User: The target is the bacterial UPF0102 protein FDZ69_08450.

Target sequence (residues unprefixed): MTEARLSLGRLGEDLAVRHLEQRGFTILARNHRTPVGELDIVARDRSHLLFIEVKTRRSTAFGVPAEAVGARKQRQIVRAAQWYLASRRFPDLQPRFDVIAVIAGRGEPAVTHIANAFGL

Starting antibody Fv (heavy H: and light L:, each numbered sequentially): VH: DVQLVESGGGLVQPGGSRKLSCAASGFTSRLGATHWVRQAPEMGLEWVAYIYEFFGVTYYGDTVKGRFTISRDNPKNTLFLQMTSLRSEDTAMYYCAREELPGPRSIYGMDYWGQGTSVTVSS VL: NIMLTQSPSSLAVSAGERVTMSCKSTQSLLYENLGSSALAWYQQKPGQSPKLLIYWASTRASGVPDRFTGSGSGTDFTLTINSVQPEDLAVYYCHQYYGDPTFGGGTKLEIK

This is the structural model for those sequences.
């Protein structure tokens, strides 16, 4: 993985965190690693526990849907969420799986937040 | 102790529909997964579908995708498999099975199985 | 999908003999951070539901006799029964849970 890709990924995650904080979410974890996968961002509000996948790229030049999460990645995220919750209690929060898509081209970054990207 | 009881099997015509039930009791964790697994006569095991119940995330095998749907009745701790457009190849014993996930290792085999309910698709 | 191939498809042995059977995966099942492979073994006796024997390739499930041993990692796995008993007559299936679940075709064990 090149330094440019690592820097782009960090930029995307920073923008996603800023987006979430501006909307009143509390960030509980970033880049939380488990033996079975990684969670990009874990956040909460008064009613939901959010597991957020961040997808960052420089352009939409070919119209690829930035928001889709494939079945393999969804399973990885759910398994990592199971590990996160195995030792933590959030009795009044409902889990939710979101995607934040970031397009960090030459102009102002575009941030799209898709709530309930998969699951109930 | 976790117990699983399937019901709703029987004889159905090709193209027909059938709704199977899996009644569960004795849960130790809500984080687990519940699976449907089938076995055609004198054949091996084939995974059909599963749900991560707490998260509400479902997955289906390629041979049933678009035809079978998992749903729940939360007050009754009952999982359903709604089967439509049934074919002779769907003839099998249908098991529900539970991956019960206490503690930090969240994935280990299907450690609880029901007795199965038989579905026969025949003219 | 990750495919599992079991061999042999069947075998017959006398009680007290040592038996091995193989399960091979088309992809690695290893979670490197765990050092464990996402593979389980099941026993299905005639007319019964499957019963979990081994998970994470080598961990015996509760109540499973010590004569059952799972080994292997990555793509190649073995179930061993060190001294086969008459009640071990069954079909044995491997199952992977690294991806969407799949089962091997089974190994039928008969006891003379």
């Amino acid at each position: 993985m090149t330094e440019a890709r690592l820097s782009l990924g960090r930029l995307g995650e920073d923008l996603a965190v800023r987006h979430l904080e501006q909307r009143g979410f509390t960030i509980l974890a970033r880049n939380h690693r488990t033996p079975v996968g990684e969670l990009d961002i874990v956040a909460r509000d008064r009613s939901h526990l959010l597991f957020i996948e961040v997808k960052t790229r420089r352009s939409t030049a070919f119209g690829v849907p930035a928001e889709a999460v494939g079945a393999r990645k969804q399973r990885q995220i759910v398994r990592a969420a199971q590990w996160y919750l195995a030792s933590r209690r959030f009795p009044d929060l409902q889990p939710r799986f979101d995607v934040i898509a970031v397009i960090a081209g030459r102009g102002e970054p575009a941030v799209t937040h898709i709530a309930n990207a998969f699951g109930l | 102790d976790v117990q699983l009881v399937e019901s709703g099997g029987g004889l159905v015509q090709p193209g027909g529909s059938r709704k199977l039930s899996c009644a569960a009791s004795g849960f130790t964790s809500r984080l687990g997964a519940t699976h449907w697994v089938r076995q055609a006569p004198e054949m091996g095991l084939e995974w059909v579908a599963y749900i991560y119940e707490f998260f509400g995330v479902t997955y289906y095998g390629d041979t049933v995708k678009g035809r079978f749907t998992i749903s729940r009745d939360n007050p009754k701790n009952t999982l359903f498999l709604q089967m439509t457009s049934l074919r002779s190849e769907d003839t099998a014993m249908y098991y529900c099975a539970r991956e019960e996930l206490p503690g930090p290792r969240s994935i280990y085999g299907m450690d609880y199985w029901g007795q199965g309910t038989s579905v026969t698709v025949s003219s | 999908n990750i495919m599992l191939t079991q061999s042999p498809s069947s075998l017959a042995v006398s009680a007290g003999e040592r038996v091995t059977m193989s399960c091979k995966s088309t992809q690695s099942l290893l979670y490197e951070n765990l050092g464990s492979s996402a593979l389980a073994w099941y026993q299905q006796k005639p007319g019964q539901s499957p019963k979990l024997l081994i998970y994470w390739a080598s961990t015996r499930a509760s109540g499973v006799p010590d004569r059952f041993t799972g080994s292997g990692s990555g793509t190649d796995f073995t179930l061993t029964i060190n001294s086969v008993q008459p009640e071990d007559l069954a079909v044995y299936y491997c199952h992977q849970y690294y991806g969407d679940p799949t089962f091997g075709g089974g190994t039928k064990l008969e006891i003379k």

Model: All structures and changes in binding here are predictions rather than measurements.

User: What happens to binding with H:Gly103 to Pro and L:Tyr98 to Asp?

Model: Predicted binding increases, making this variant the current lead. H:Gly103 only grazes Ala86, whereas proline rests against both Trp83 and Ala86. L:Asp98 trades the tyrosine's backbone hydrogen bond to Arg79 for a salt bridge with Arg72. Both changes suit their surroundings, but this variant cannot divide the credit.

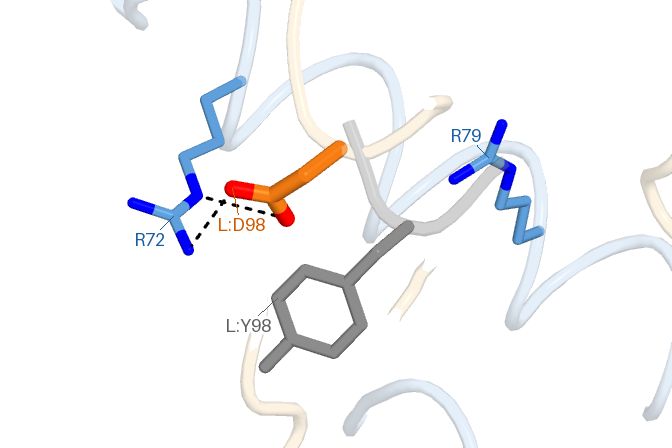
L:Tyr98 to Asp beside Arg72 and Arg79, with the old side chain gray, the new one orange and target residues blue. Each close-up shows one of several predicted models, with close polar atoms joined by dashes; the text counts only contacts that most of the models share.

User: What's the binding outcome of L:Leu34 to Ser with L:Tyr97 to Arg?

Model: A predicted reduction. Serine keeps the leucine's contact with Pro35. L:Tyr97 hydrogen-bonds to Arg79 through its backbone, while the arginine instead brings positive charge close to it. Repulsion is a plausible cause, though the mutations are not separated.

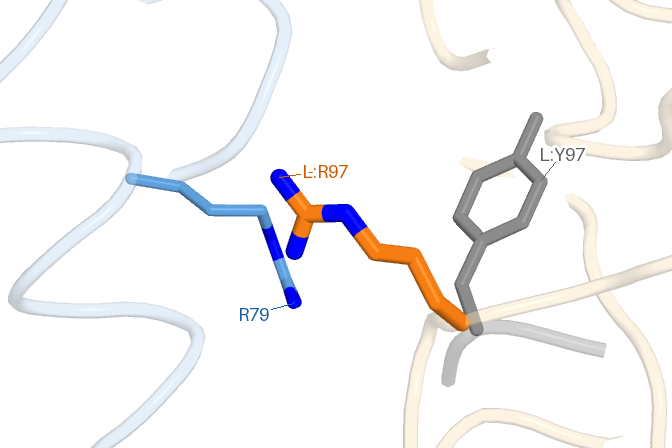
L:Tyr97 to Arg, with the target's Arg79.

User: Assume L:Leu34 becomes Asn. Is binding predicted to drop?

Model: No, it's predicted to stay about level, and the current lead stands. Asparagine still touches Pro35 and adds a hydrogen bond to its backbone, without clear benefit. This CDR-L1 position apparently tolerates a polar side chain.

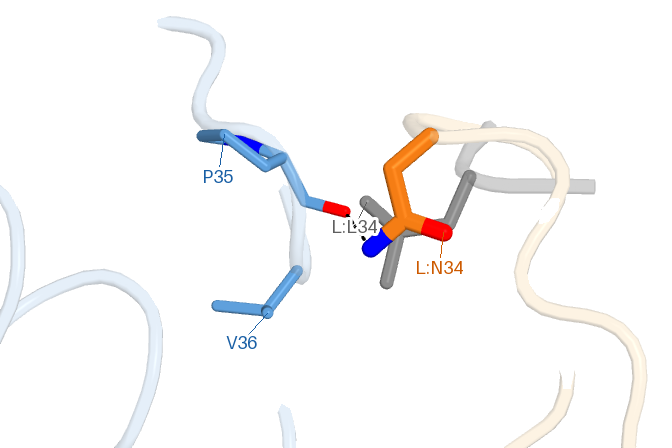
L:Leu34 to Asn, with the target's Pro35 and Val36.

User: If H:Pro103 becomes Ser and H:Tyr108 becomes Glu, what happens?

Model: Predicted binding decreases. Serine loses the proline's contacts with Trp83 and Ala86. H:Tyr108 lies against Val36 and Arg79 and hydrogen-bonds to Trp83, whereas glutamate offers only a salt bridge with Arg79. That charge pairing seems insufficient to replace what these CDR-H3 rings provide together.

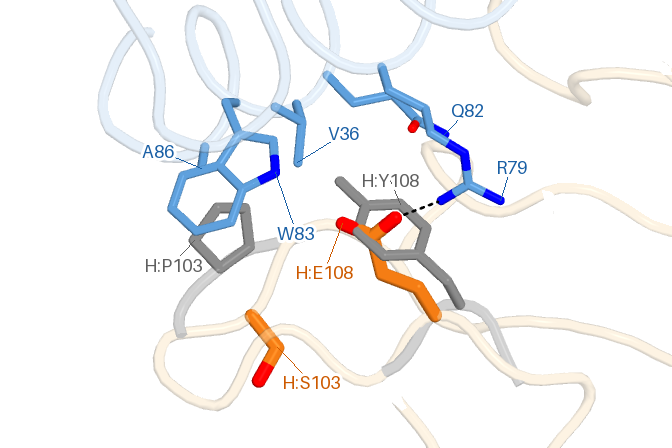
H:Tyr108 to Glu and H:Pro103 to Ser, with the target's Val36, Arg79, Gln82, Trp83 and Ala86.

User: What's the outcome of H:Leu31 to Arg with H:Leu101 to Tyr?

Model: A reduction in modelled binding. H:Arg31 keeps the backbone hydrogen bond to Gln82 and the contact with Leu85, and adds a bond to Leu85's backbone, but stops packing against Gln82. H:Tyr101 touches Gln82 as leucine does. Nearby, H:Pro103 leaves Trp83 and H:Arg30 leaves Arg89. Looser packing may be responsible, but neither mutation can be singled out.

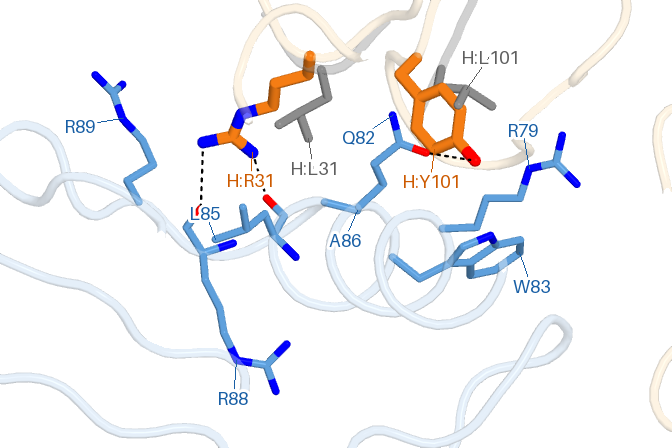
H:Leu31 to Arg and H:Leu101 to Tyr, with target residues including Gln82, Trp83 and Leu85.

User: Suppose H:Tyr52 becomes Asp and L:Tyr31 becomes Trp. Is binding predicted to drop?

Model: Yes, it's predicted to drop sharply. H:Tyr52 packs against Val78 and Gln82; aspartate still reaches Val78 but meets Gln82 through a hydrogen bond instead. L:Trp31 keeps the Val36 contact and leans on Arg79 without the tyrosine's hydrogen bond. H:Leu31 also loses its backbone bond to Gln82. A small, charged group may cover the helix poorly, although either mutation could contribute.

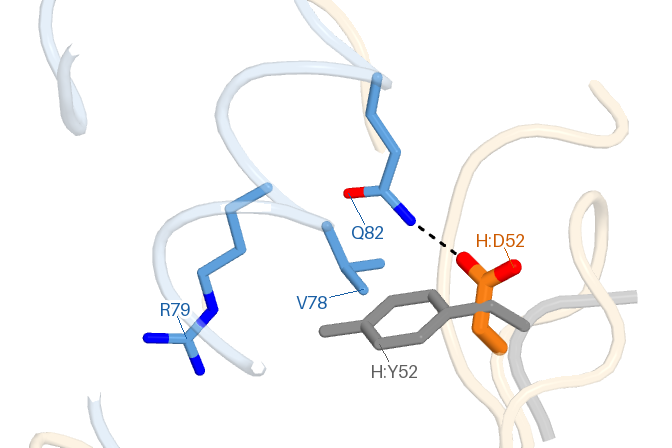
H:Tyr52 to Asp, with the target's Val78, Arg79 and Gln82.

User: What happens to binding with L:Ala38 to Gly?

Model: Computed binding increases, and this becomes the current lead. Neither residue contacts the target steadily, so the effect is presumably indirect. Over in CDR-H2, H:Val57 shifts from Gly119 to Phe118, H:Tyr59 meets Gly119, and H:Thr58 forms a backbone-to-backbone hydrogen bond with Leu120. The contacts don't reveal how removing a methyl group causes this.

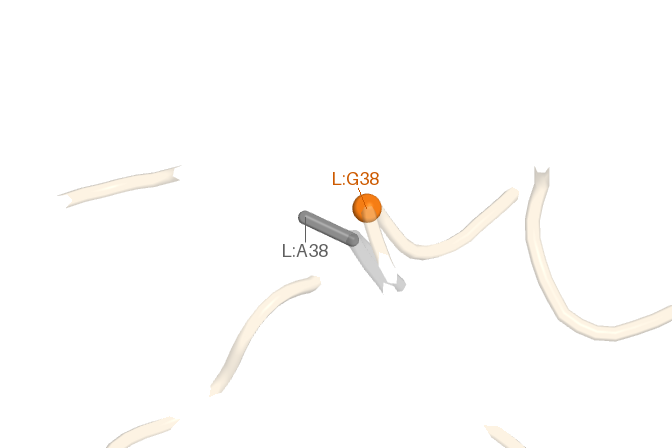
L:Ala38 to Gly, with no target residue near enough to draw.

User: What's the outcome of H:Tyr52 to Leu by itself?

Model: A large predicted reduction. Tyrosine sits against Val78, but the leucine variant has no reliable modelled pose, so its contacts are unknown. Together with the aspartate variant, this suggests that the position needs tyrosine's ring or hydroxyl, and that hydrophobicity alone is insufficient.

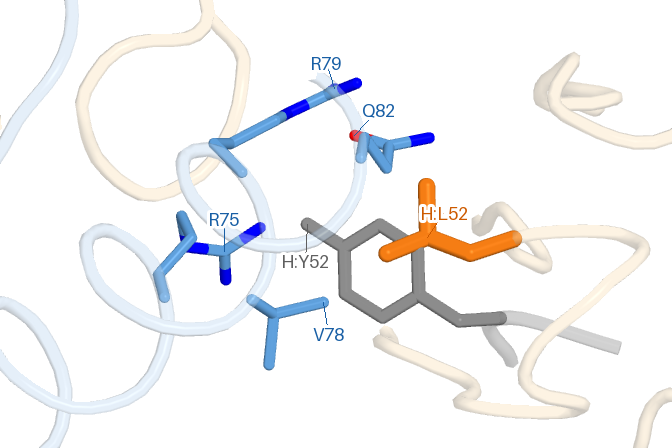
H:Tyr52 to Leu, with the target's Arg75, Val78, Arg79 and Gln82.

User: Assume H:Val57 becomes Ala. Is binding predicted to drop?

Model: Yes, a steep drop is predicted. Valine's branched side chain nestles against Phe97 and Phe118. Alanine reaches neither, instead touching Gly119 and forming a backbone hydrogen bond with it. Nonpolar bulk on this aromatic patch appears to be worth much more than that bond.

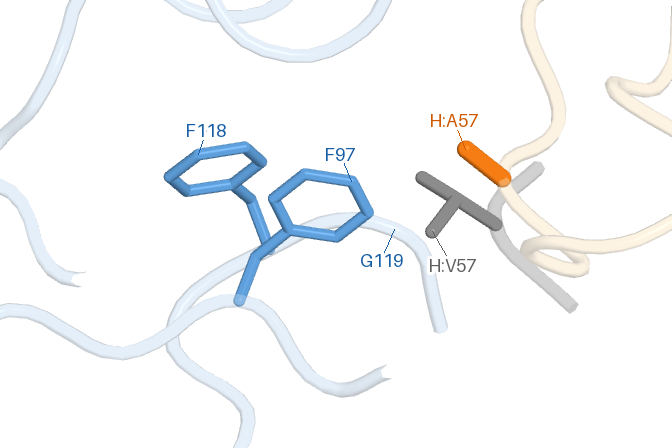
H:Val57 to Ala, with the target's Phe97, Phe118 and Gly119.

User: If H:Arg30 becomes Leu, what happens?

Model: Predicted binding decreases. The arginine hydrogen-bonds to Arg88's backbone and lies along Arg89, while leucine makes no lasting contact. The long, hydrogen-bonding side chain seems to repay the cost of sitting near another positive charge.

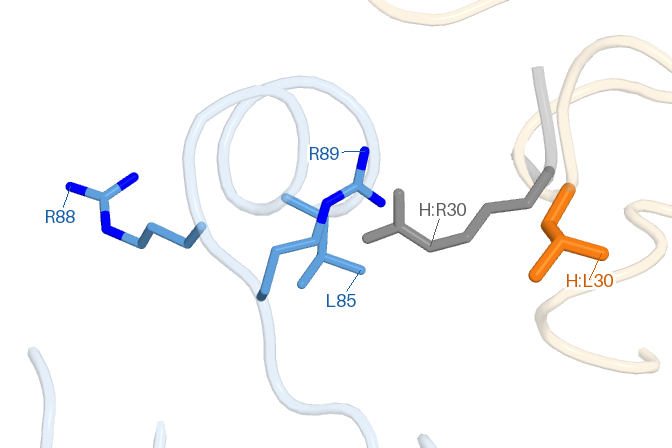
H:Arg30 to Leu, with the target's Leu85, Arg88 and Arg89.

User: What's the binding outcome of H:Ile107 to Ala?

Model: A predicted reduction. Neither side chain touches the target consistently here, so direct contacts don't explain it. Isoleucine may support the shape of CDR-H3. Elsewhere, H:Leu31 stops packing against Gln82 and H:Val57 leaves Phe118.

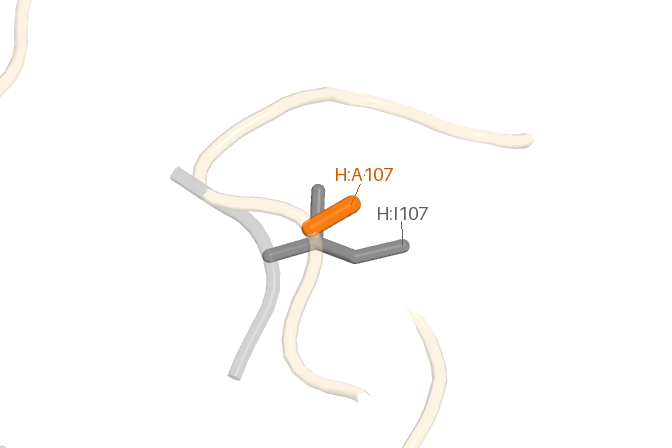
H:Ile107 to Ala, with no target residue close enough to show.

User: Suppose L:Asp98 reverts to Tyr. Is binding predicted to drop?

Model: Yes, it's predicted to drop. Aspartate lies against Arg72 and forms a salt bridge with it, whereas tyrosine merely brushes Arg75 and Arg79. This isolates one mutation from the first variant and supports the value of negative charge here.

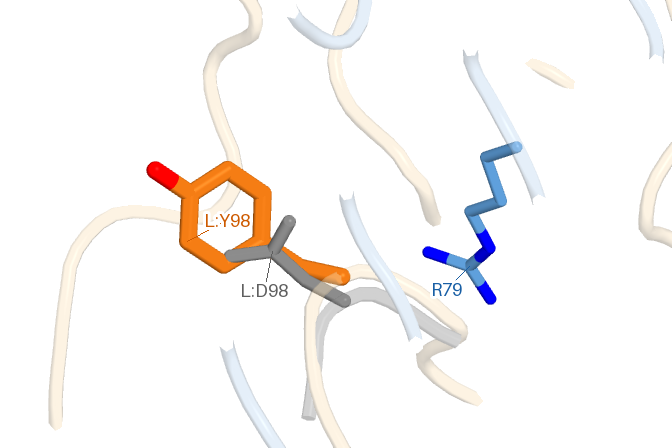
L:Asp98 to Tyr beside the target's Arg79, with the old binder laid onto the new pose.

User: What happens to binding with H:Leu101 to Phe?

Model: Modelled binding increases, and this variant becomes the current lead. Leucine touches only Gln82, while phenylalanine extends across Gln82, Trp83 and Ala86, plausibly covering the helix better. H:Tyr52 gains a hydrogen bond to Arg79, though the contacts with Leu120 disappear. The earlier tyrosine here reaches only Gln82, which could reflect its hydroxyl or the accompanying H:Arg31.

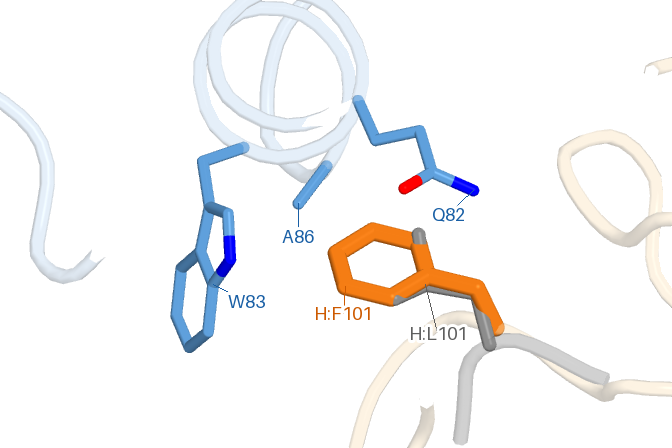
H:Leu101 to Phe, with the target's Gln82, Trp83 and Ala86.

User: What's the outcome of H:Arg30 to Phe with H:Phe54 to Trp?

Model: A reduction in predicted binding. H:Arg30, now hydrogen-bonded to Leu85's backbone and lying against Arg89, gives way to a ring with no stable contact. H:Trp54 touches Leu85 and Pro95 just as phenylalanine does. Losing the arginine is a likely cause, given the leucine result, but tryptophan's own effect is unresolved.

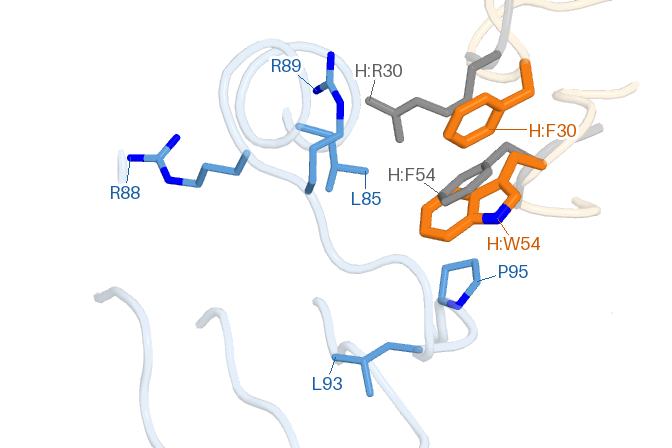
H:Phe54 to Trp and H:Arg30 to Phe, with target residues including Leu85, Arg89 and Pro95.

User: Which design is best overall?

Model: The one combining H:Gly103 to Pro, L:Tyr98 to Asp, L:Ala38 to Gly and H:Leu101 to Phe. It is predicted to bind far better than the start, with a confidently modelled interface.

Its sequence: VH: DVQLVESGGGLVQPGGSRKLSCAASGFTSRLGATHWVRQAPEMGLEWVAYIYEFFGVTYYGDTVKGRFTISRDNPKNTLFLQMTSLRSEDTAMYYCAREEFPPPRSIYGMDYWGQGTSVTVSS VL: NIMLTQSPSSLAVSAGERVTMSCKSTQSLLYENLGSSGLAWYQQKPGQSPKLLIYWASTRASGVPDRFTGSGSGTDFTLTINSVQPEDLAVYYCHQYDGDPTFGGGTKLEIK

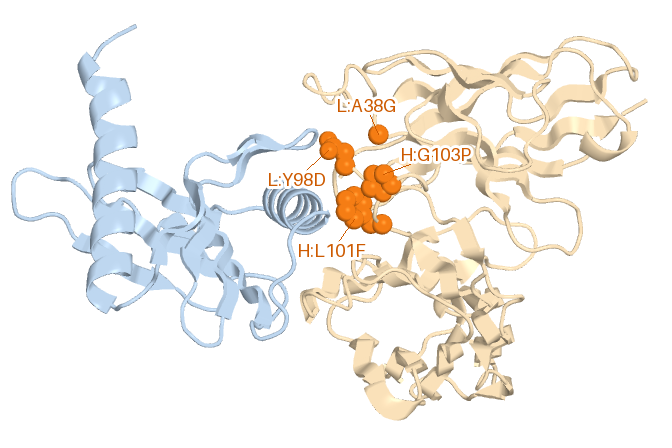
The whole final complex, target pale blue and binder pale orange, with side chains that differ from the start as orange spheres.

User: What does this target want from a binder?

Model: The predictions favor aromatic and nonpolar side chains along the target's helix and the adjoining hydrophobic patch. That means H:Tyr52 at Val78 and Gln82, H:Phe101 across Gln82, Trp83 and Ala86, and H:Val57 against Phe97. H:Phe55, never varied, spans the patch from Val78 to Phe97. H:Phe54 and H:Leu31 cover Leu85, and H:Tyr108 links Val36, Arg79 and Trp83.

At the arginines, the models favor selective charge pairing: L:Asp98 meets Arg72, and the unvaried L:Asp100 meets Arg75. Arg79 is held by tyrosines, including L:Tyr97, while H:Arg30 reaches the target's backbone despite nearby Arg89. L:Gly38 and H:Ile107 seem to help indirectly, H:Pro103's own contribution is unresolved, and L:Leu34 can give way to asparagine.

The predictions argue against shrinking H:Tyr52, H:Val57 or H:Ile107, or making H:Arg30 nonpolar. With less certainty, since these come from paired mutations, they also disfavor placing positive charge beside Arg79 and trading ring contacts for a salt bridge or hydrogen bond.